Student: The target is a glutaredoxin domain-containing protein from unclassified Candidatus Bathyarchaeota: MFILTLYEVGLALKAIVYTTPTCPNCKVLERFLNELGVEYEEKNMLDLDVQTELIMMDVFTTSAPILRVGDKFLTIKELFNGGKLNVRLIKDVLGVEGSG

The starting minibinder is: SPNDYRLIFERYLTIRRDGRRYTVDVRFFRESDGKLWIALMVRDLDRGKQKLYRKPAHRFERLRKRNPSEEEFREVADELAEEAVRELAAQ

Every structure and binding outcome here is a computational prediction, not a measurement.

Which is predicted to bind more tightly, the binder's Arg43Tyr variant or the starting design?

Tutor: The starting design, which stays the running best. Arg43, on strand 3, only grazes target Leu46 and Gln51, yet with tyrosine the binder cannot be placed reliably. A flexible, charged side chain may suit this spot better than a ring.

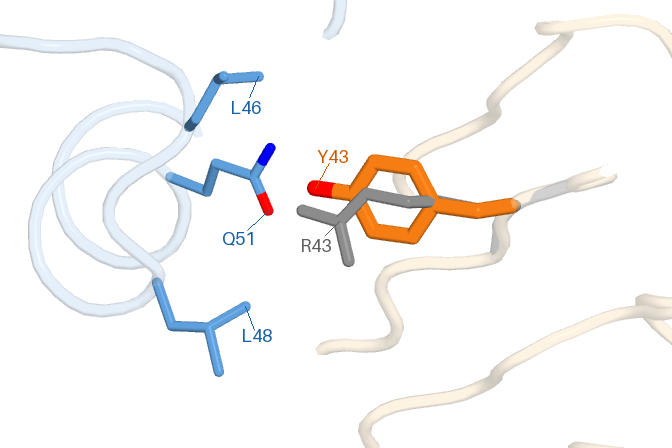
Arg43Tyr laid onto the earlier pose, with the old side chain gray, the new one orange, and target Leu46, Leu48 and Gln51 blue. Dashes in these pictures mark polar contacts in a single prediction; some don't hold up in repeat predictions, and the text doesn't count them.

Student: If the Tyr53Ser variant were built, would it beat the running best?

Tutor: Most likely, yes, by a large predicted margin, so it becomes the running best. Either residue at this strand 4 position only brushes target Ile55 and Phe60, which doesn't explain the gain. Elsewhere, binder Arg43 gains a hydrogen bond to the backbone of target Leu46, so the benefit may be indirect.

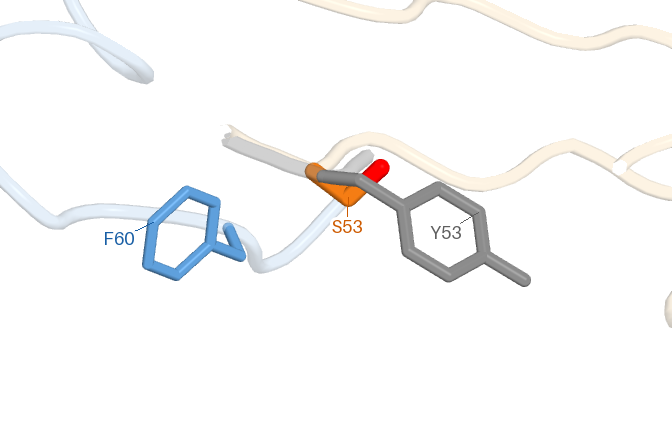
Tyr53Ser beside target Phe60.

Student: Would the Ile38Val variant bind more weakly than the running best, or more strongly?

Tutor: More weakly, the predictions say. Neither residue at this strand 3 position keeps steady contact with the target, so the interface offers no explanation.

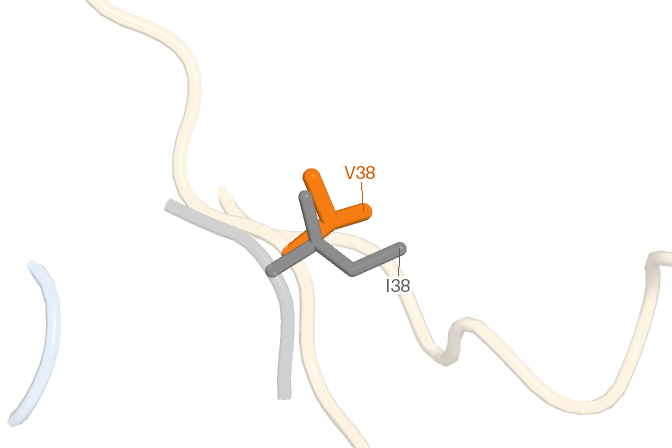
Ile38Val, with no target residue close enough to draw.

Student: Is predicted binding increased, decreased or unchanged by Arg27Tyr?

Tutor: Greatly decreased. On strand 2, Arg27 lies against target Leu48, forms a salt bridge with Asp49 and hydrogen-bonds to Thr52. The tyrosine variant has no dependable binding arrangement, plausibly because a neutral ring cannot replace that charge pairing.

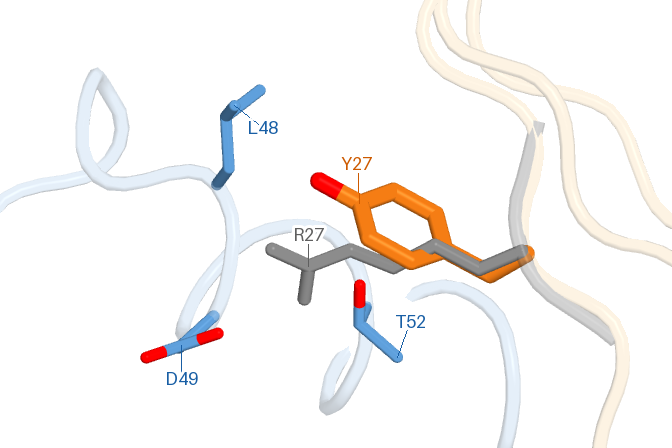
Arg27Tyr laid onto the earlier pose, near target Leu48, Asp49 and Thr52.

Student: Does Gln50Ser make the binder less effective?

Tutor: Yes, less effective in the predictions. Gln50, on strand 4, hydrogen-bonds to target Gln51 and rests against Thr62. Serine, probably too short, only skims Thr62, and binder Arg43 also loses its bond to the target backbone.

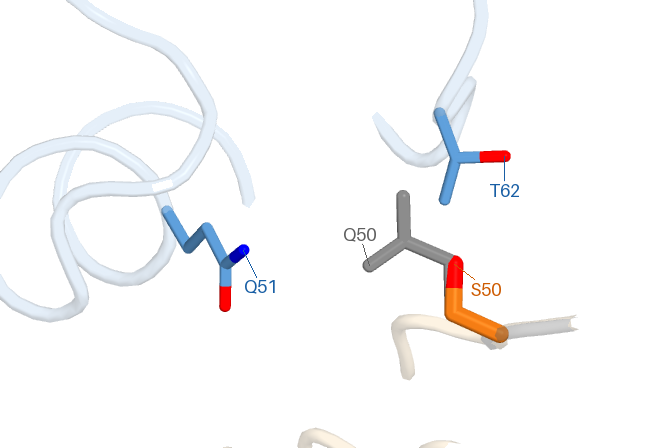
Gln50Ser beside target Gln51 and Thr62.

Student: Compare the Leu40His variant with the running best: which binds more tightly?

Tutor: The running best, by a wide computed margin. Both residues make only glancing contact with target Ile55, so the contacts don't account for it. A polar ring on strand 3 might disturb the binder's own packing.

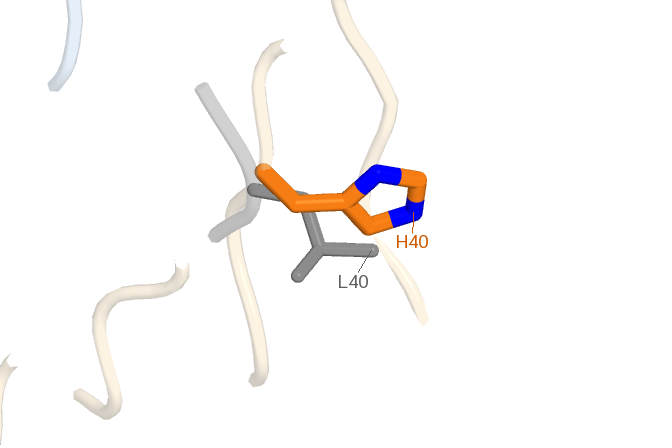
Leu40His, with no target residue near enough to show.

Student: Assuming the Gln50Glu variant were built, would it come out ahead?

Tutor: Probably not; it is predicted to fall far short. Glutamate still meets target Thr62 but loses the hydrogen bond to Gln51. Binder Asp25 and Arg27 also come off target Leu48, and binder Arg43 loses its bond to the target backbone. Glutamate lacks glutamine's hydrogen bond donor and adds a negative charge, and either may matter.

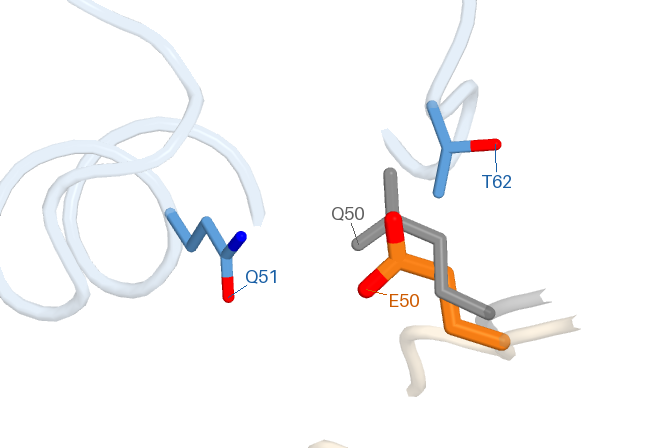
Gln50Glu beside target Gln51 and Thr62.

Student: Would Ala39Thr weaken binding or strengthen it?

Tutor: It is expected to weaken it sharply. Ala39, on strand 3, sits against target Ile55, whereas threonine leaves the binder's placement uncertain. A branched, polar side chain probably fits poorly where a methyl group meets a hydrophobic surface.

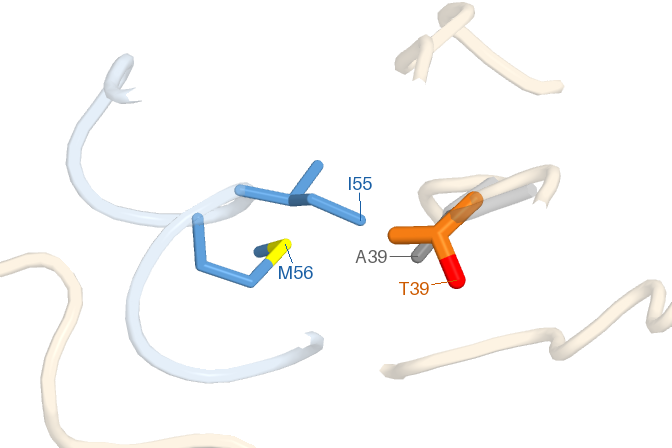
Ala39Thr near target Ile55 and Met56.

Student: How would you classify the effect of Arg43Ile?

Tutor: Predicted binding is greatly decreased. In the running best, Arg43 hydrogen-bonds to the backbone of target Leu46; with isoleucine, no reliable complex emerges. Together with the tyrosine result, this suggests a need for a long, flexible hydrogen bond donor.

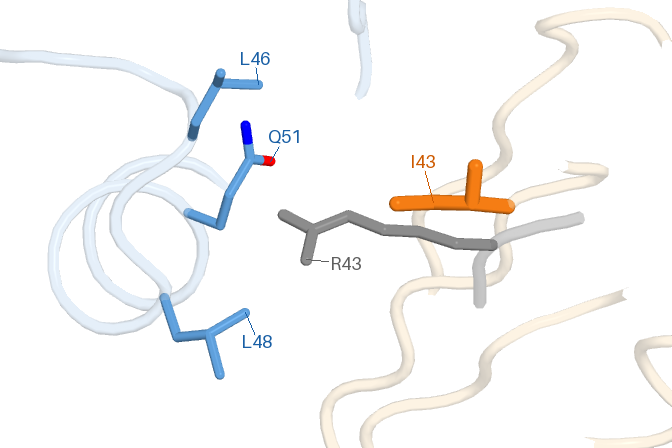
Arg43Ile near target Leu46, Leu48 and Gln51.

Student: Does Ala39Lys render the binder less effective?

Tutor: Yes, far less, as modelled. Alanine's contact with target Ile55 is gone. Lysine instead touches target Met56, hydrogen-bonds to its backbone and forms a salt bridge with Asp58, but in a different pose. The long side chain seems to force the binder out of a better fit.

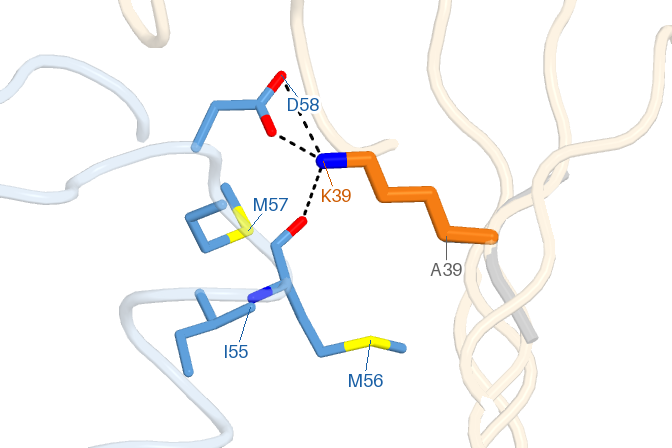
Ala39Lys, with the old binder laid onto the new pose, near target Ile55, Met56, Met57 and Asp58.

Student: Which holds the target more tightly, the Leu52Gly variant or the running best?

Tutor: The running best is predicted to, by far. Leu52, on strand 4, nestles among target Gln51, Ile55, Phe60 and Thr62. With glycine the binder finds no clear placement, presumably because a hydrophobic anchor is missing.

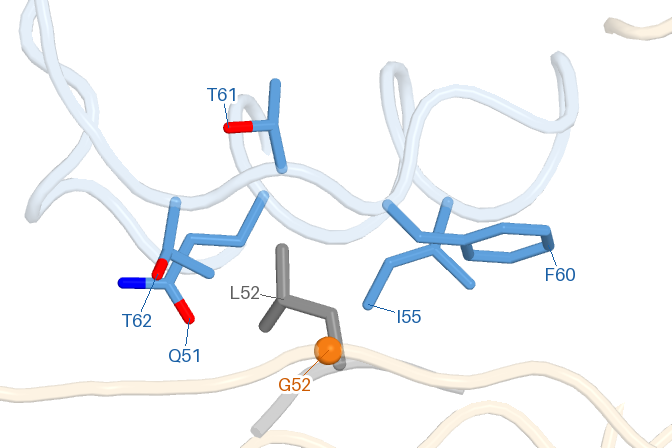
Leu52Gly among target Gln51, Ile55, Phe60, Thr61 and Thr62.

Student: Would the Arg54Lys variant, if built, beat the running best?

Tutor: Most likely, yes. It is predicted to bind better and becomes the running best. On strand 4, lysine keeps arginine's contacts with target Ile55, Met56 and Phe60 and its salt bridge to Asp58, giving up a hydrogen bond to the Ile55 backbone. The slimmer side chain may fit more comfortably, though the contacts alone don't explain the gain.

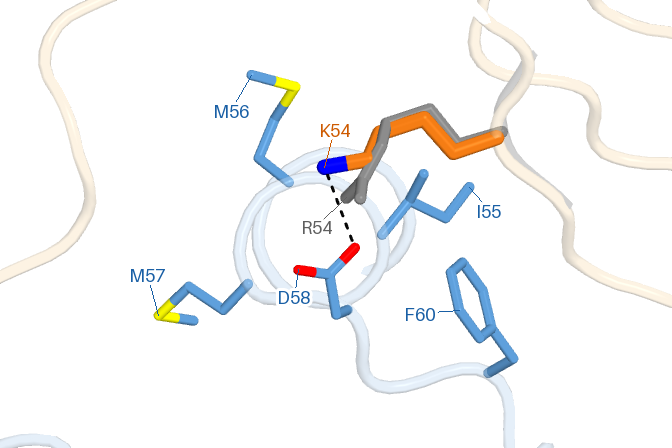
Arg54Lys near target Ile55, Met56, Asp58 and Phe60.

Student: With Lys54 now in the binder, would Gln50Glu make binding weaker or stronger?

Tutor: Weaker, according to the predictions. Again glutamate keeps the contact with target Thr62 and loses the hydrogen bond to Gln51, which suggests a preference for the neutral amide.

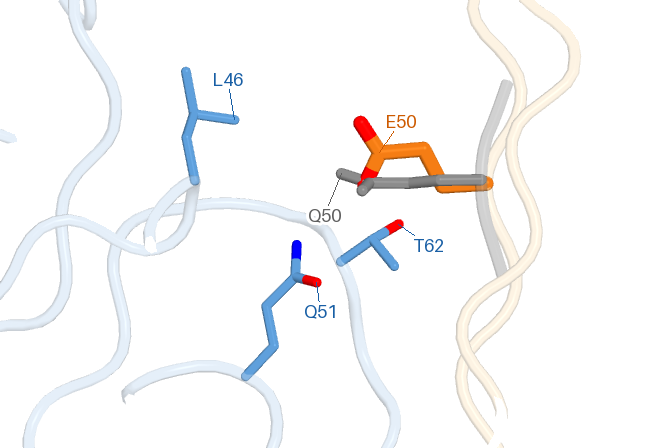
Gln50Glu near target Leu46, Gln51 and Thr62.

Student: Does Ala39Gly leave binding increased, decreased or unchanged?

Tutor: Heavily decreased, as computed. Glycine hardly reaches target Ile55, where alanine rested. Binder Met41 loses target Ile55, binder Lys54 loses target Met56, and binder Gln50 loses its hydrogen bond. A new bond from binder Arg27 to the backbone of target Leu48 apparently cannot make up for the missing methyl group.

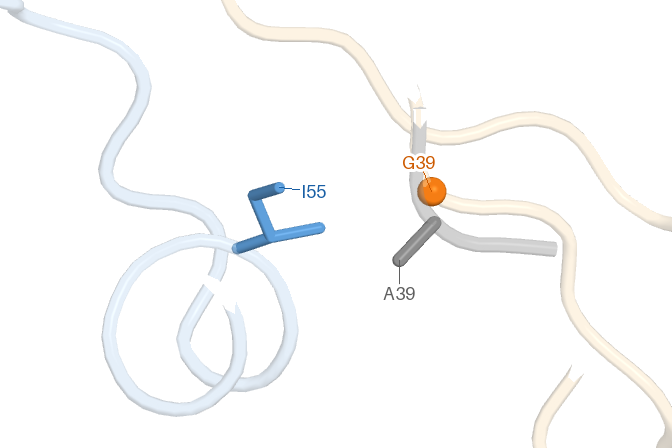
Ala39Gly beside target Ile55.

Student: Is the binder less effective with Phe29Leu?

Tutor: No, it is predicted to be more effective, and this variant becomes the running best. On strand 2, phenylalanine contacts target Met56, while leucine reaches both Thr52 and Met56, perhaps fitting that helix better than a flat ring. Binder Arg27 also settles against target Thr52, and binder Ser1 gains a hydrogen bond to target Asp71, although binder Gln50 loses its bond to target Gln51.

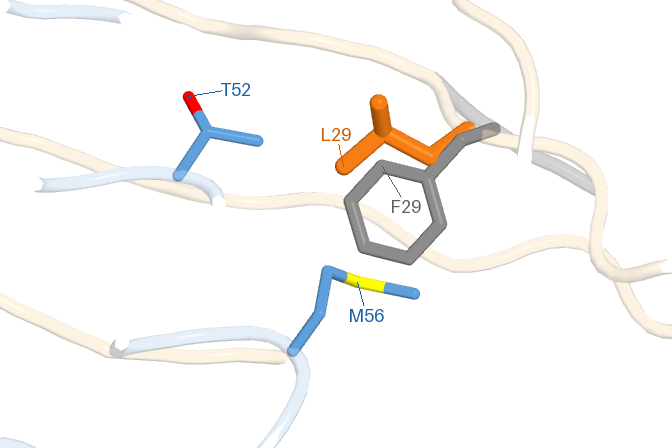
Phe29Leu beside target Thr52 and Met56.

Student: Between the Ser1His variant and the running best, which binds more tightly?

Tutor: Neither; their predictions look equivalent, so serine stays. In the binder's opening loop, serine hydrogen-bonds to target Asp71, and histidine does so through its backbone. That may be why the side chain matters little.

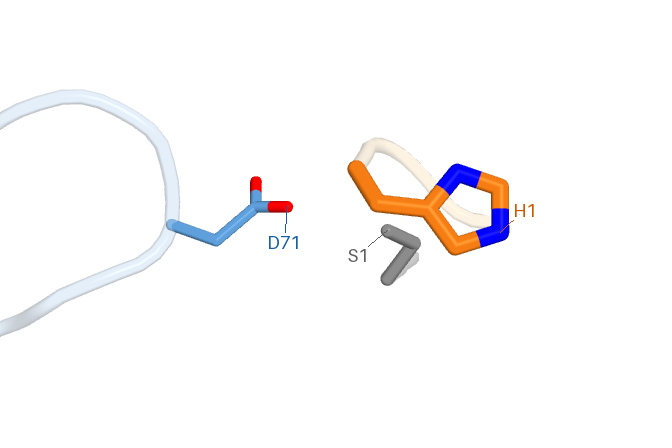
Ser1His beside target Asp71.

Student: Assuming the Met41Trp variant were built, would it beat the running best?

Tutor: Probably not; it is expected to fall short. Met41, on strand 3, lies across target Leu48, Gln51 and Ile55. Tryptophan keeps the first two but trades Ile55 for Leu46, suggesting that Ile55 is the more valuable partner.

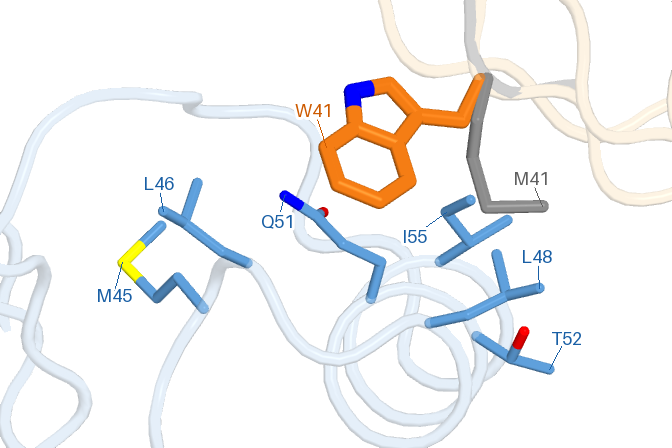
Met41Trp near target Leu46, Leu48, Gln51 and Ile55.

Student: Which design is best overall?

Tutor: The one carrying Tyr53Ser, Arg54Lys and Phe29Leu, which is predicted to bind far better than the start: SPNDYRLIFERYLTIRRDGRRYTVDVRFLRESDGKLWIALMVRDLDRGKQKLSKKPAHRFERLRKRNPSEEEFREVADELAEEAVRELAAQ

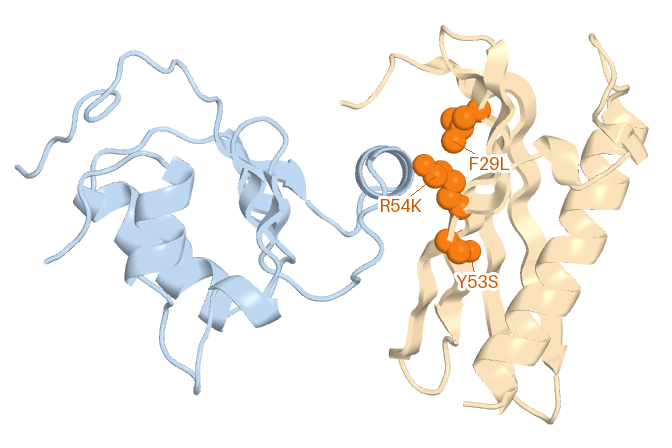
The final complex, with the target pale blue, the binder pale orange, and side chains that differ from the start as orange spheres.

Student: What does this target want from a binder?

Tutor: The predictions favor a sheet that covers target Leu48, Thr52, Ile55, Met56 and Phe60 with well-sized hydrophobic side chains: the binder's Leu29, Ala39, Met41 and Leu52. Position 39 looks especially strict, with alanine far ahead of both the smaller and the larger residues tried.

Around that patch, they favor positive charges, with binder Arg27 pairing with target Asp49 and binder Lys54 with target Asp58. They also prefer long polar side chains at binder Arg43 and Gln50, and a small serine at 53.

They argue against aromatic rings at binder positions 27, 29, 41, 43 and 53, isoleucine at 43, serine or glutamate at 50, and glycine at 52. They also favor keeping binder Ile38 and Leu40, even though these have little or no contact with the target.